# A nanobody against a Sulfolobaceae translational repressor

The starting design was a 125-residue nanobody, sitting with CDR2 and CDR3 against the cytotoxic translational repressor of a Sulfolobaceae toxin-antitoxin stability system (possibly just one domain of it). All structures and binding effects here are model predictions, and experiments might disagree.

Target: MRGLNHYKLFLFKAPQRLRRESDKDYAYKILQLVSINLNLGKPLRYKIYNEGNYKKIHAITDKGLIIVKYVEEKEAIAIVKIRKQIRTRFRYFK

Starting nanobody: EVQLVESGGGLVQPGGSLRLSCAASGFTLSTKLIAWFRQAPGKEREGVSGIISALRTIYYADSVKGRFTISSDNAKNTVYLQMNSLRPEDTAVYYCARIRAGTPVGLSPSTADYWGKGTLVTVSS

Folding the sequences together gives this model.
């Protein structure tokens, strides 16, 4: 497992998923939770990846880059880098 | 009952290595954020490293990056901290802790819900 340089980590419980929520709806709800609580700005664009045992969101916001790894309704972790790389694509994601 | 038991501390010369272990019981370790903290005499407890292996995520404090490696053995429900290139400044009691989930919270002593009793590491000539 690889370490992450220059990132802050935030642990949380992934919210309840409602039956009517698509994968994209649920992912956006998670991003809003993270962005609001950490004051990271509006999610501008994001992609969802299925990693088998967990899902991963890569997002760009007004103020930074967010990666969220989660199992639905279980533990989740947000990996956040503030600001300096907002204008470039994620190039450290695997 | 949730328990965290640290071991592997001791006396080592500068430049030496130690491997700390944190054996967990009462919960599945891989699904929780487990972190090492340390407290030097006269200083506040500080975060060193953390892992949540089910999400393949690891954290290091800047002061230990490149020298310390955190890992887990899920079959043994145990987390390890390999400490290389030890310095006198690394002298501290090292604690294993489980981090409470909730609203998004950072890694700090105030976010731990369970602590081990600690293991002493002394780096001295």
């Amino acid at each position: 497992m690889r370490g992450l340089n220059h990132y802050k980590l935030f642990l949380f419980k992934a919210p309840q998923r409602l039956r009517r929520e698509s994968d994209k709806d649920y992912a956006y709800k998670i991003l809003q939770l993270v962005s609001i609580n950490l004051n990271l700005g509006k999610p501008l664009r994001y992609k969802i990846y299925n990693e088998g045992n967990y899902k991963k969101i890569h997002a760009i916001t007004d103020k930074g880059l967010i990666i969220v790894k989660y199992v639905e309704e279980k533990e989740a972790i947000a990996i956040v880098k503030i600001r300096k790389q907002i204008r470039t694509r994620f190039r450290y994601f695997k | 009952e949730v328990q965290l038991v640290e071991s592997g501390g001791g006396l080592v010369q500068p430049g030496g290595s130690l491997r700390l272990s944190c054996a967990a019981s009462g919960f599945t370790l891989s699904t929780k954020l487990i972190a090492w903290f340390r407290q030097a005499p006269g200083k506040e407890r500080e975060g060193v490293s953390g892992i949540i292996s089910a999400l393949r995520t690891i954290y290091y404090a800047d002061s230990v990056k490149g020298r310390f490696t955190i890992s887990s053995d899920n079959a043994k429900n145990t987390v390890y901290l390999q400490m290389n290139s030890l310095r006198p400044e690394d002298t501290a009691v090292y604690y294993c802790a489980r981090i409470r989930a909730g609203t998004p919270v950072g890694l700090s002593p105030s976010t731990a819900d369970y602590w081990g009793k600690g293991t002493l590491v002394t780096v001295s000539s």

Numbering is sequential along each chain, not an antibody scheme. Residues belong to the nanobody unless marked as the target's.

In CDR2, L55 nestled against target Y54, K69, Y70, E75, A76 and I77. T57 and the backbones of L55 and R56 hydrogen-bonded to target K69, and R56 formed a salt bridge with target E51. In CDR3, A101 touched target L11 and P104 touched target L38. Each round modified the template, meaning the best design so far.

## The CDR2 and CDR3 loops

With S53Y in CDR2, the nanobody was predicted to bind better, and this became the template. Neither serine nor tyrosine held a steady target contact, so the contacts don't explain the gain.

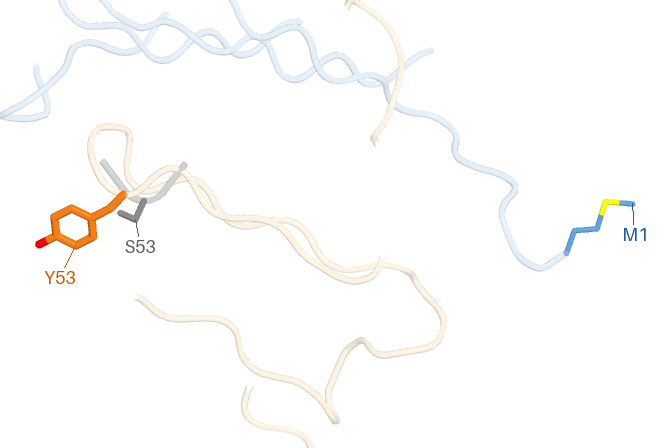
S53Y near target M1, with the old side chain gray, the new one orange and target residues blue. Here and below, any dashes link polar atoms that lie close in one sampled model; the description keeps to bonds found in a majority of the models.

With A101H+P104T in CDR3, the modelled hold tightened, and both were kept. Alanine had reached only target L11, whereas histidine also met target F12 and K13 and hydrogen-bonded to target E75. Position 104 traded proline's contacts with target F10 and L38 for packing and a backbone hydrogen bond with target L9. Elsewhere, L33 gained target L11 and Y59 gained target L4. Histidine's reach and the backbone NH that proline lacks could each have helped.

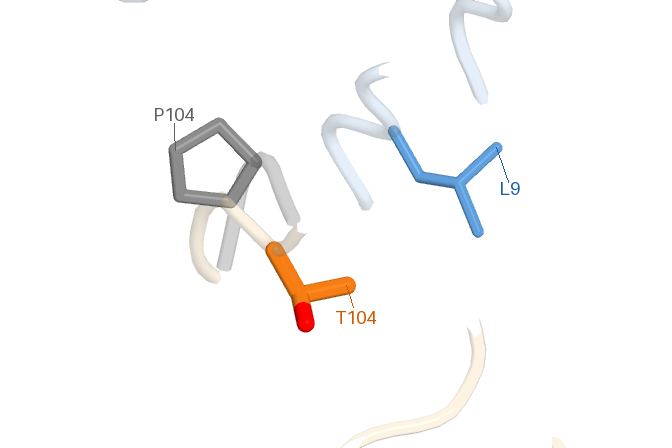
P104T beside target L9, with the old binder laid onto the new pose.

Following A54S+L107V, the nanobody was expected to bind more tightly, and both entered the template. In CDR2, alanine had only grazed target Y54, while serine hydrogen-bonded to target E75 as H101 lost its own bond there. T31 and I52 also settled against that glutamate. Position 107 in CDR3 had no steady contact either way. A hydroxyl suits a carboxylate, though serine's share wasn't isolated.

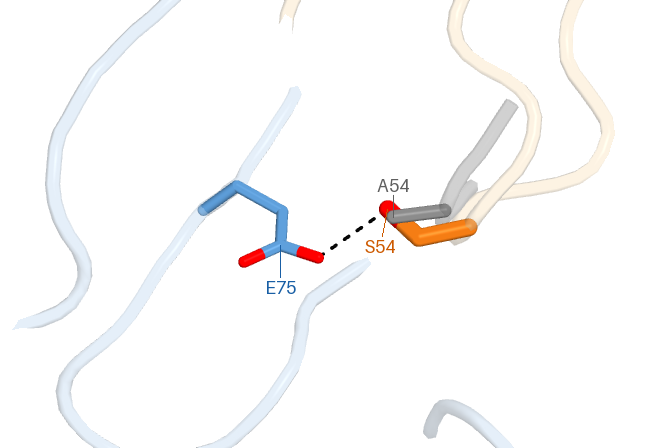
A54S beside target E75.

## Around target L11, K69 and E75

The L33V mutant in CDR1 was predicted to bind about as well as the template, which stayed. Both side chains touched target L11, so the shorter hydrophobe apparently sufficed.

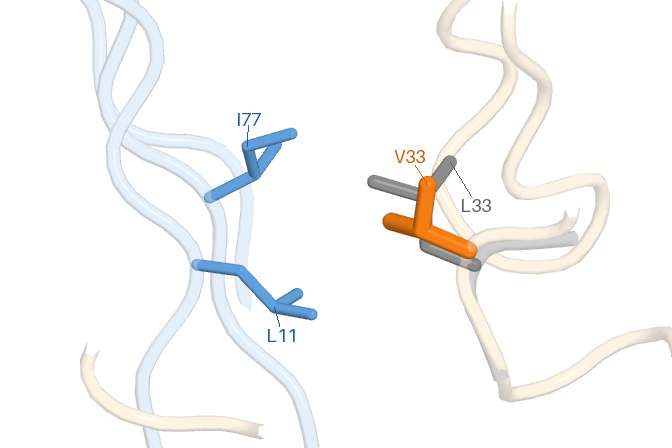
L33V with target L11 and I77.

The L55Y+R56I change in CDR2 badly hurt predicted binding and was dropped. Leucine had filled the patch around target Y70 and I77, with arginine against target Y54 and both backbones bonded to target K69. The variant couldn't be placed reliably, so crowding by tyrosine is only a guess.

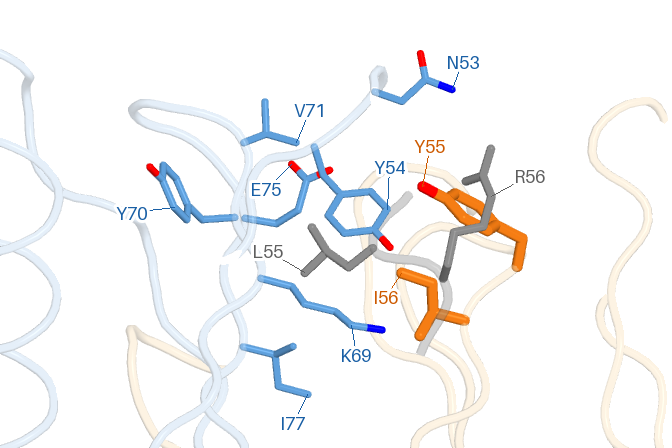
L55Y+R56I laid onto the earlier pose, near target Y54, K69, Y70 and I77.

With T57I+T103W, computed binding was far worse, and the template stayed. T57 had hydrogen-bonded to target K69 and touched target I77, while T103 in CDR3 paired backbones with target L11. No trustworthy pose emerged. Either the lost hydroxyl or tryptophan's bulk could have been responsible.

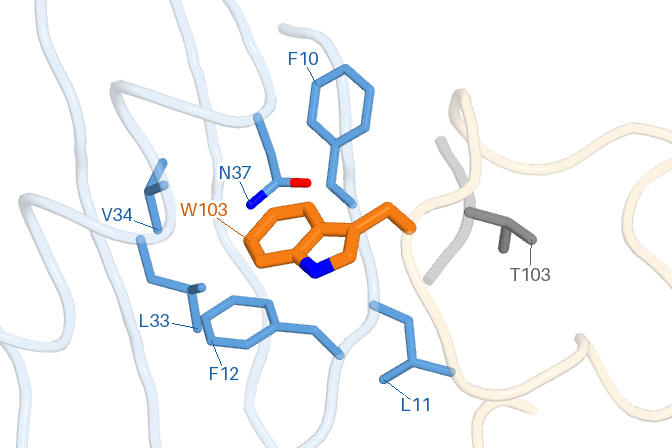
T103W near target F10, L11, F12 and N37.

With I52V in CDR2, the predicted hold loosened sharply, so isoleucine stayed. It had rested against target E75, whereas valine merely brushed target I77. L33 and I99 lost target L11, and L55 lost its bond to target K69. That extra carbon may have supported the packing of several loops.

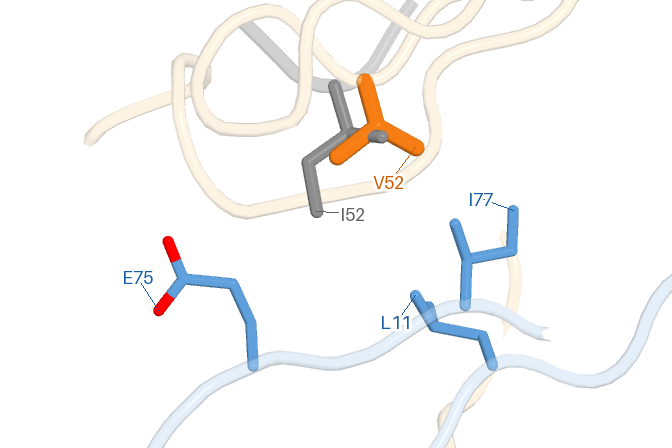
I52V with target L11, E75 and I77.

Following T31A+L55F, the nanobody was expected to bind far less tightly, and neither was kept. Alanine in CDR1 still touched target E75. Phenylalanine retained leucine's partners and added a backbone bond to target Y54. However, I52 moved from target E75 to I77, S54 lost its bond to target E75, and R56 lost its bond to target K69. The ring may have displaced its neighbours, though T31A could also have contributed.

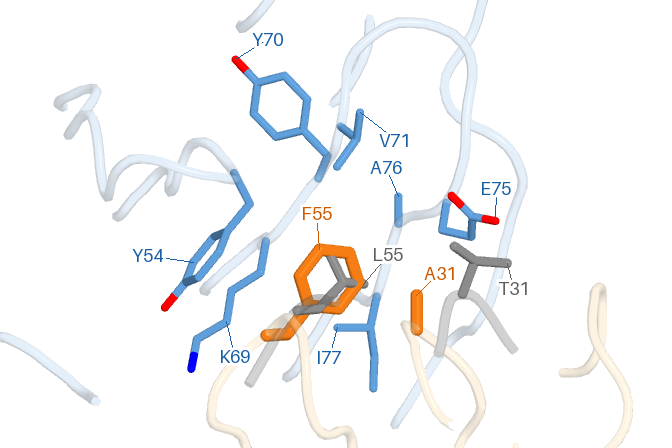
T31A+L55F with target Y54, K69, E75 and I77.

The Y53S mutant was predicted to bind much like the template, which kept tyrosine. Again, neither residue made steady contact. The first round's advantage thus didn't reappear in this background, for reasons the contacts don't reveal.

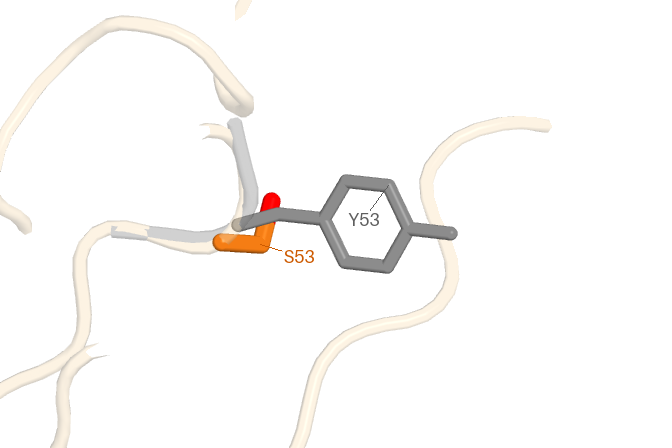
Y53S, with no target residue close enough to draw.

## The target's L9 to K13 strand

The G102I change in CDR3 hurt predicted binding severely and was discarded. Position 102 kept its backbone bond to target L11, but T103 lost its own while gaining contact with target F10, and V105 lost its bond and packing with target L9. Glycine probably allowed a loop shape that branched isoleucine couldn't adopt.

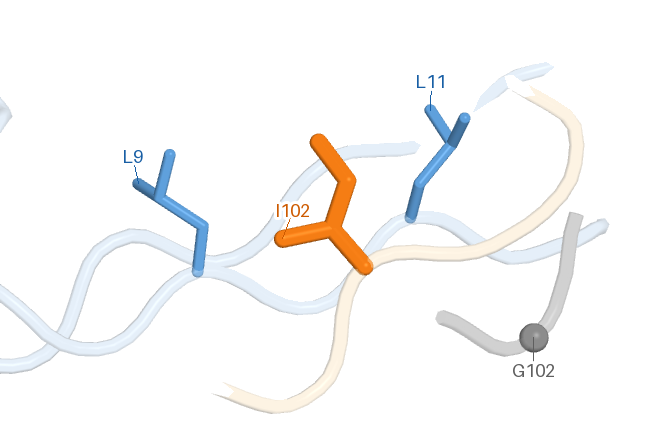
G102I with target L9 and L11, the old binder laid onto the new pose.

With Y59T+R100I, modelled binding was far worse, and the template stood. Tyrosine in CDR2 had spanned target L4 and L9, while threonine reached only target L9. Position 100 in CDR3 just grazed target L11 either way. Reduced hydrophobic coverage is a plausible cause, but losing arginine may have mattered too.

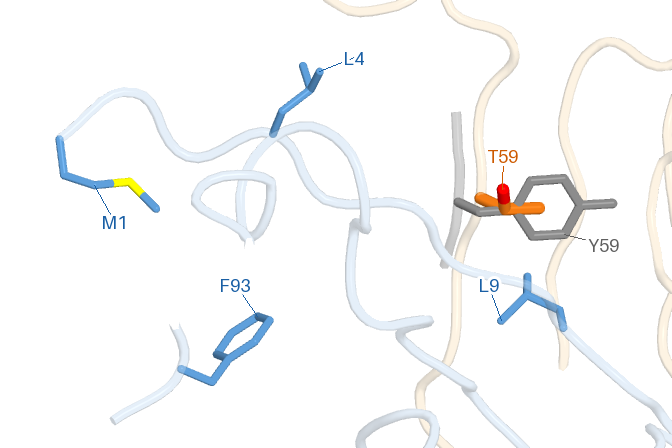
Y59T with target M1, L4, L9 and F93.

With S54A+H101V, the computed hold weakened greatly, so both were rejected. Alanine gave up serine's bond to target E75 and only skimmed target Y54. Valine kept target F12 but lost histidine's contacts with target L11 and K13, and Y59 left target L4. Both sites lost interactions, so the cost can't be assigned to one.

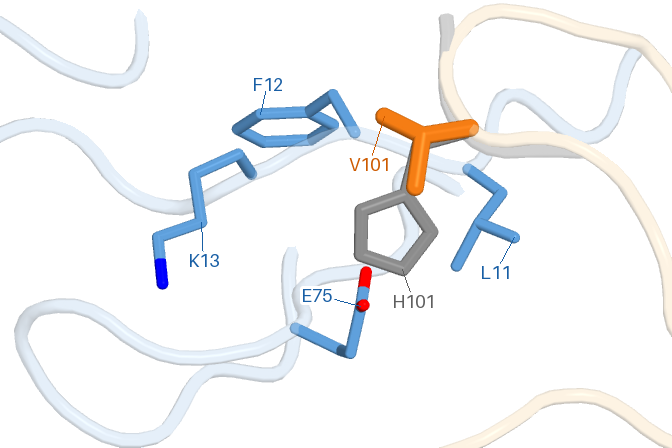
H101V with target L11, F12, K13 and E75.

Following T104S, the nanobody was expected to bind about as tightly as the template, which was retained. In this background, both residues only brushed target L9, F10 and L38, so threonine's methyl seemed dispensable. L55 lost its bond to target K69 without evident cost.

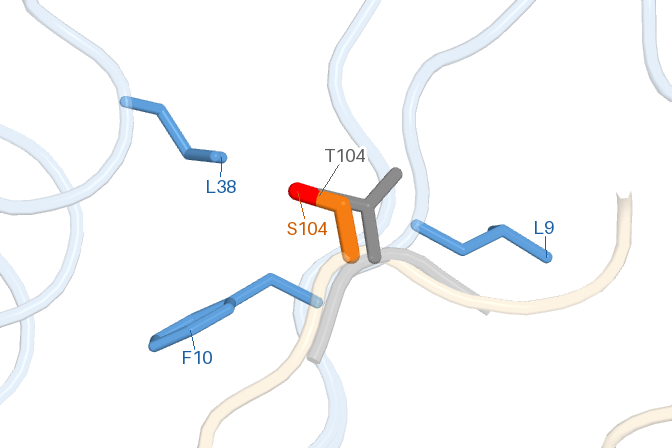
T104S with target L9, F10 and L38.

The V105T mutant was predicted to bind less avidly, so valine stayed. It had paired backbones with target L9 and lain against target L9 and L11, whereas threonine scarcely reached target L9. T104 gained target L38, but Y59 lost target L9 and L55 lost its bond to target K69. The two side chains have similar shapes, suggesting that polarity was unwelcome among these leucines.

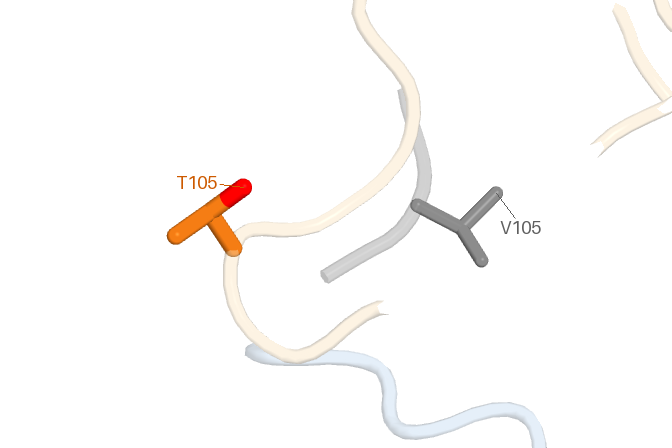
V105T, with the old binder laid onto the new pose and no target residue close enough to draw.

## CDR2 beside target K69, and its CDR3 neighbours

The T57D+I58L change was very damaging to predicted binding and wasn't adopted. Aspartate exchanged threonine's hydrogen bond for a salt bridge with target K69, but lost target I77. Position 58 had no steady contact before or after. L55 lost its bond to target K69, and H101 left target F12. The charge pair may not have repaid the cost of stripping water from aspartate, although I58L wasn't tested alone.

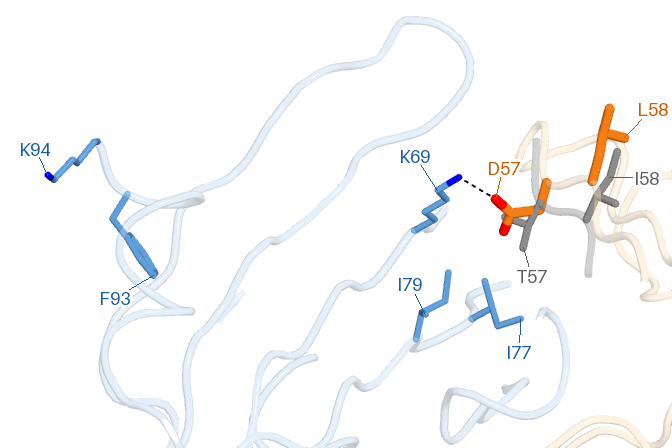
T57D+I58L near target K69, I77, I79 and F93.

With I58Y, modelled binding was worse, and isoleucine stayed. Neither residue held a steady contact, yet the pose shifted and L55 lost its bond to target K69. The effect was presumably indirect.

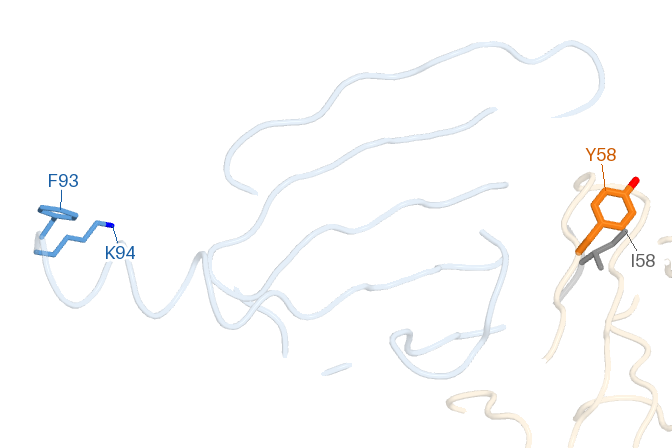
I58Y near target F93 and K94.

With I52L+T103V, the predicted hold was essentially unchanged, as was the template. Leucine only lightly met target L11 and E75, where isoleucine had rested on the glutamate. Valine exchanged threonine's backbone bond to target L11 for packing against target F10, N37 and L38. Both may have been tolerated, or a gain may have offset a loss.

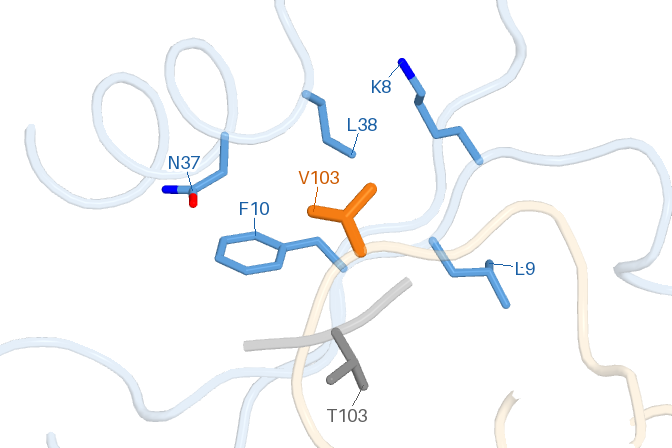
T103V with target F10, N37 and L38.

Following L55D+G102F, the nanobody was expected to bind far more weakly, and the pair was rejected. No dependable pose remained to compare with leucine's packing or glycine's backbone bond to target L11. A carboxylate near target E75 and a ring in place of glycine were both plausible culprits.

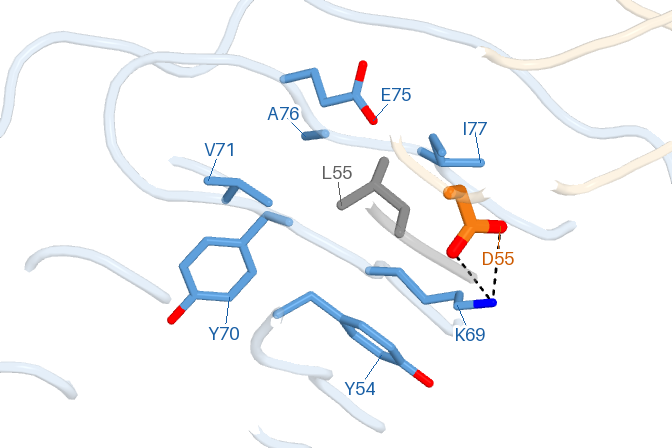
L55D with target Y54, K69, Y70, E75 and I77.

## The whole interface

The best design carried S53Y+A54S+A101H+P104T+L107V. It was predicted to bind far better than the start, with a confidently modelled interface.

Final nanobody: EVQLVESGGGLVQPGGSLRLSCAASGFTLSTKLIAWFRQAPGKEREGVSGIIYSLRTIYYADSVKGRFTISSDNAKNTVYLQMNSLRPEDTAVYYCARIRHGTTVGVSPSTADYWGKGTLVTVSS

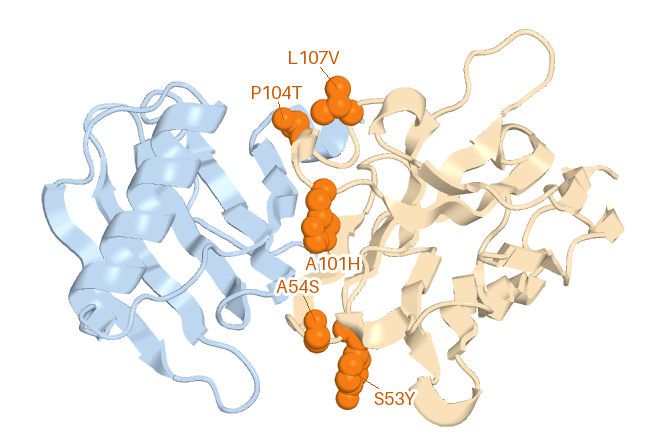
The final complex, with the target pale blue, the binder pale orange and side chains differing from the start as orange spheres.

Around target K69, E75 and I77, the predictions favor leucine at 55, a small hydrogen-bond donor at 54, threonine at 57 and a hydrophobe larger than valine at 52. Along the target's L9 to K13 strand, they favor backbone pairing by CDR3, with histidine at 101, glycine at 102 and nonpolar valine at 105, while Y59 covers target L4 and L9. Several of these preferences rest on paired replacements and are less certain.

Positions 33, 53 and 104 tolerated the smaller residues tried. The predictions argue against shortening 52, adding bulk at 102, polarity at 105 or tyrosine at 58. More tentatively, they disfavor aromatics at 55, tryptophan at 103 and aspartate at 55 or 57, even where it can form a salt bridge.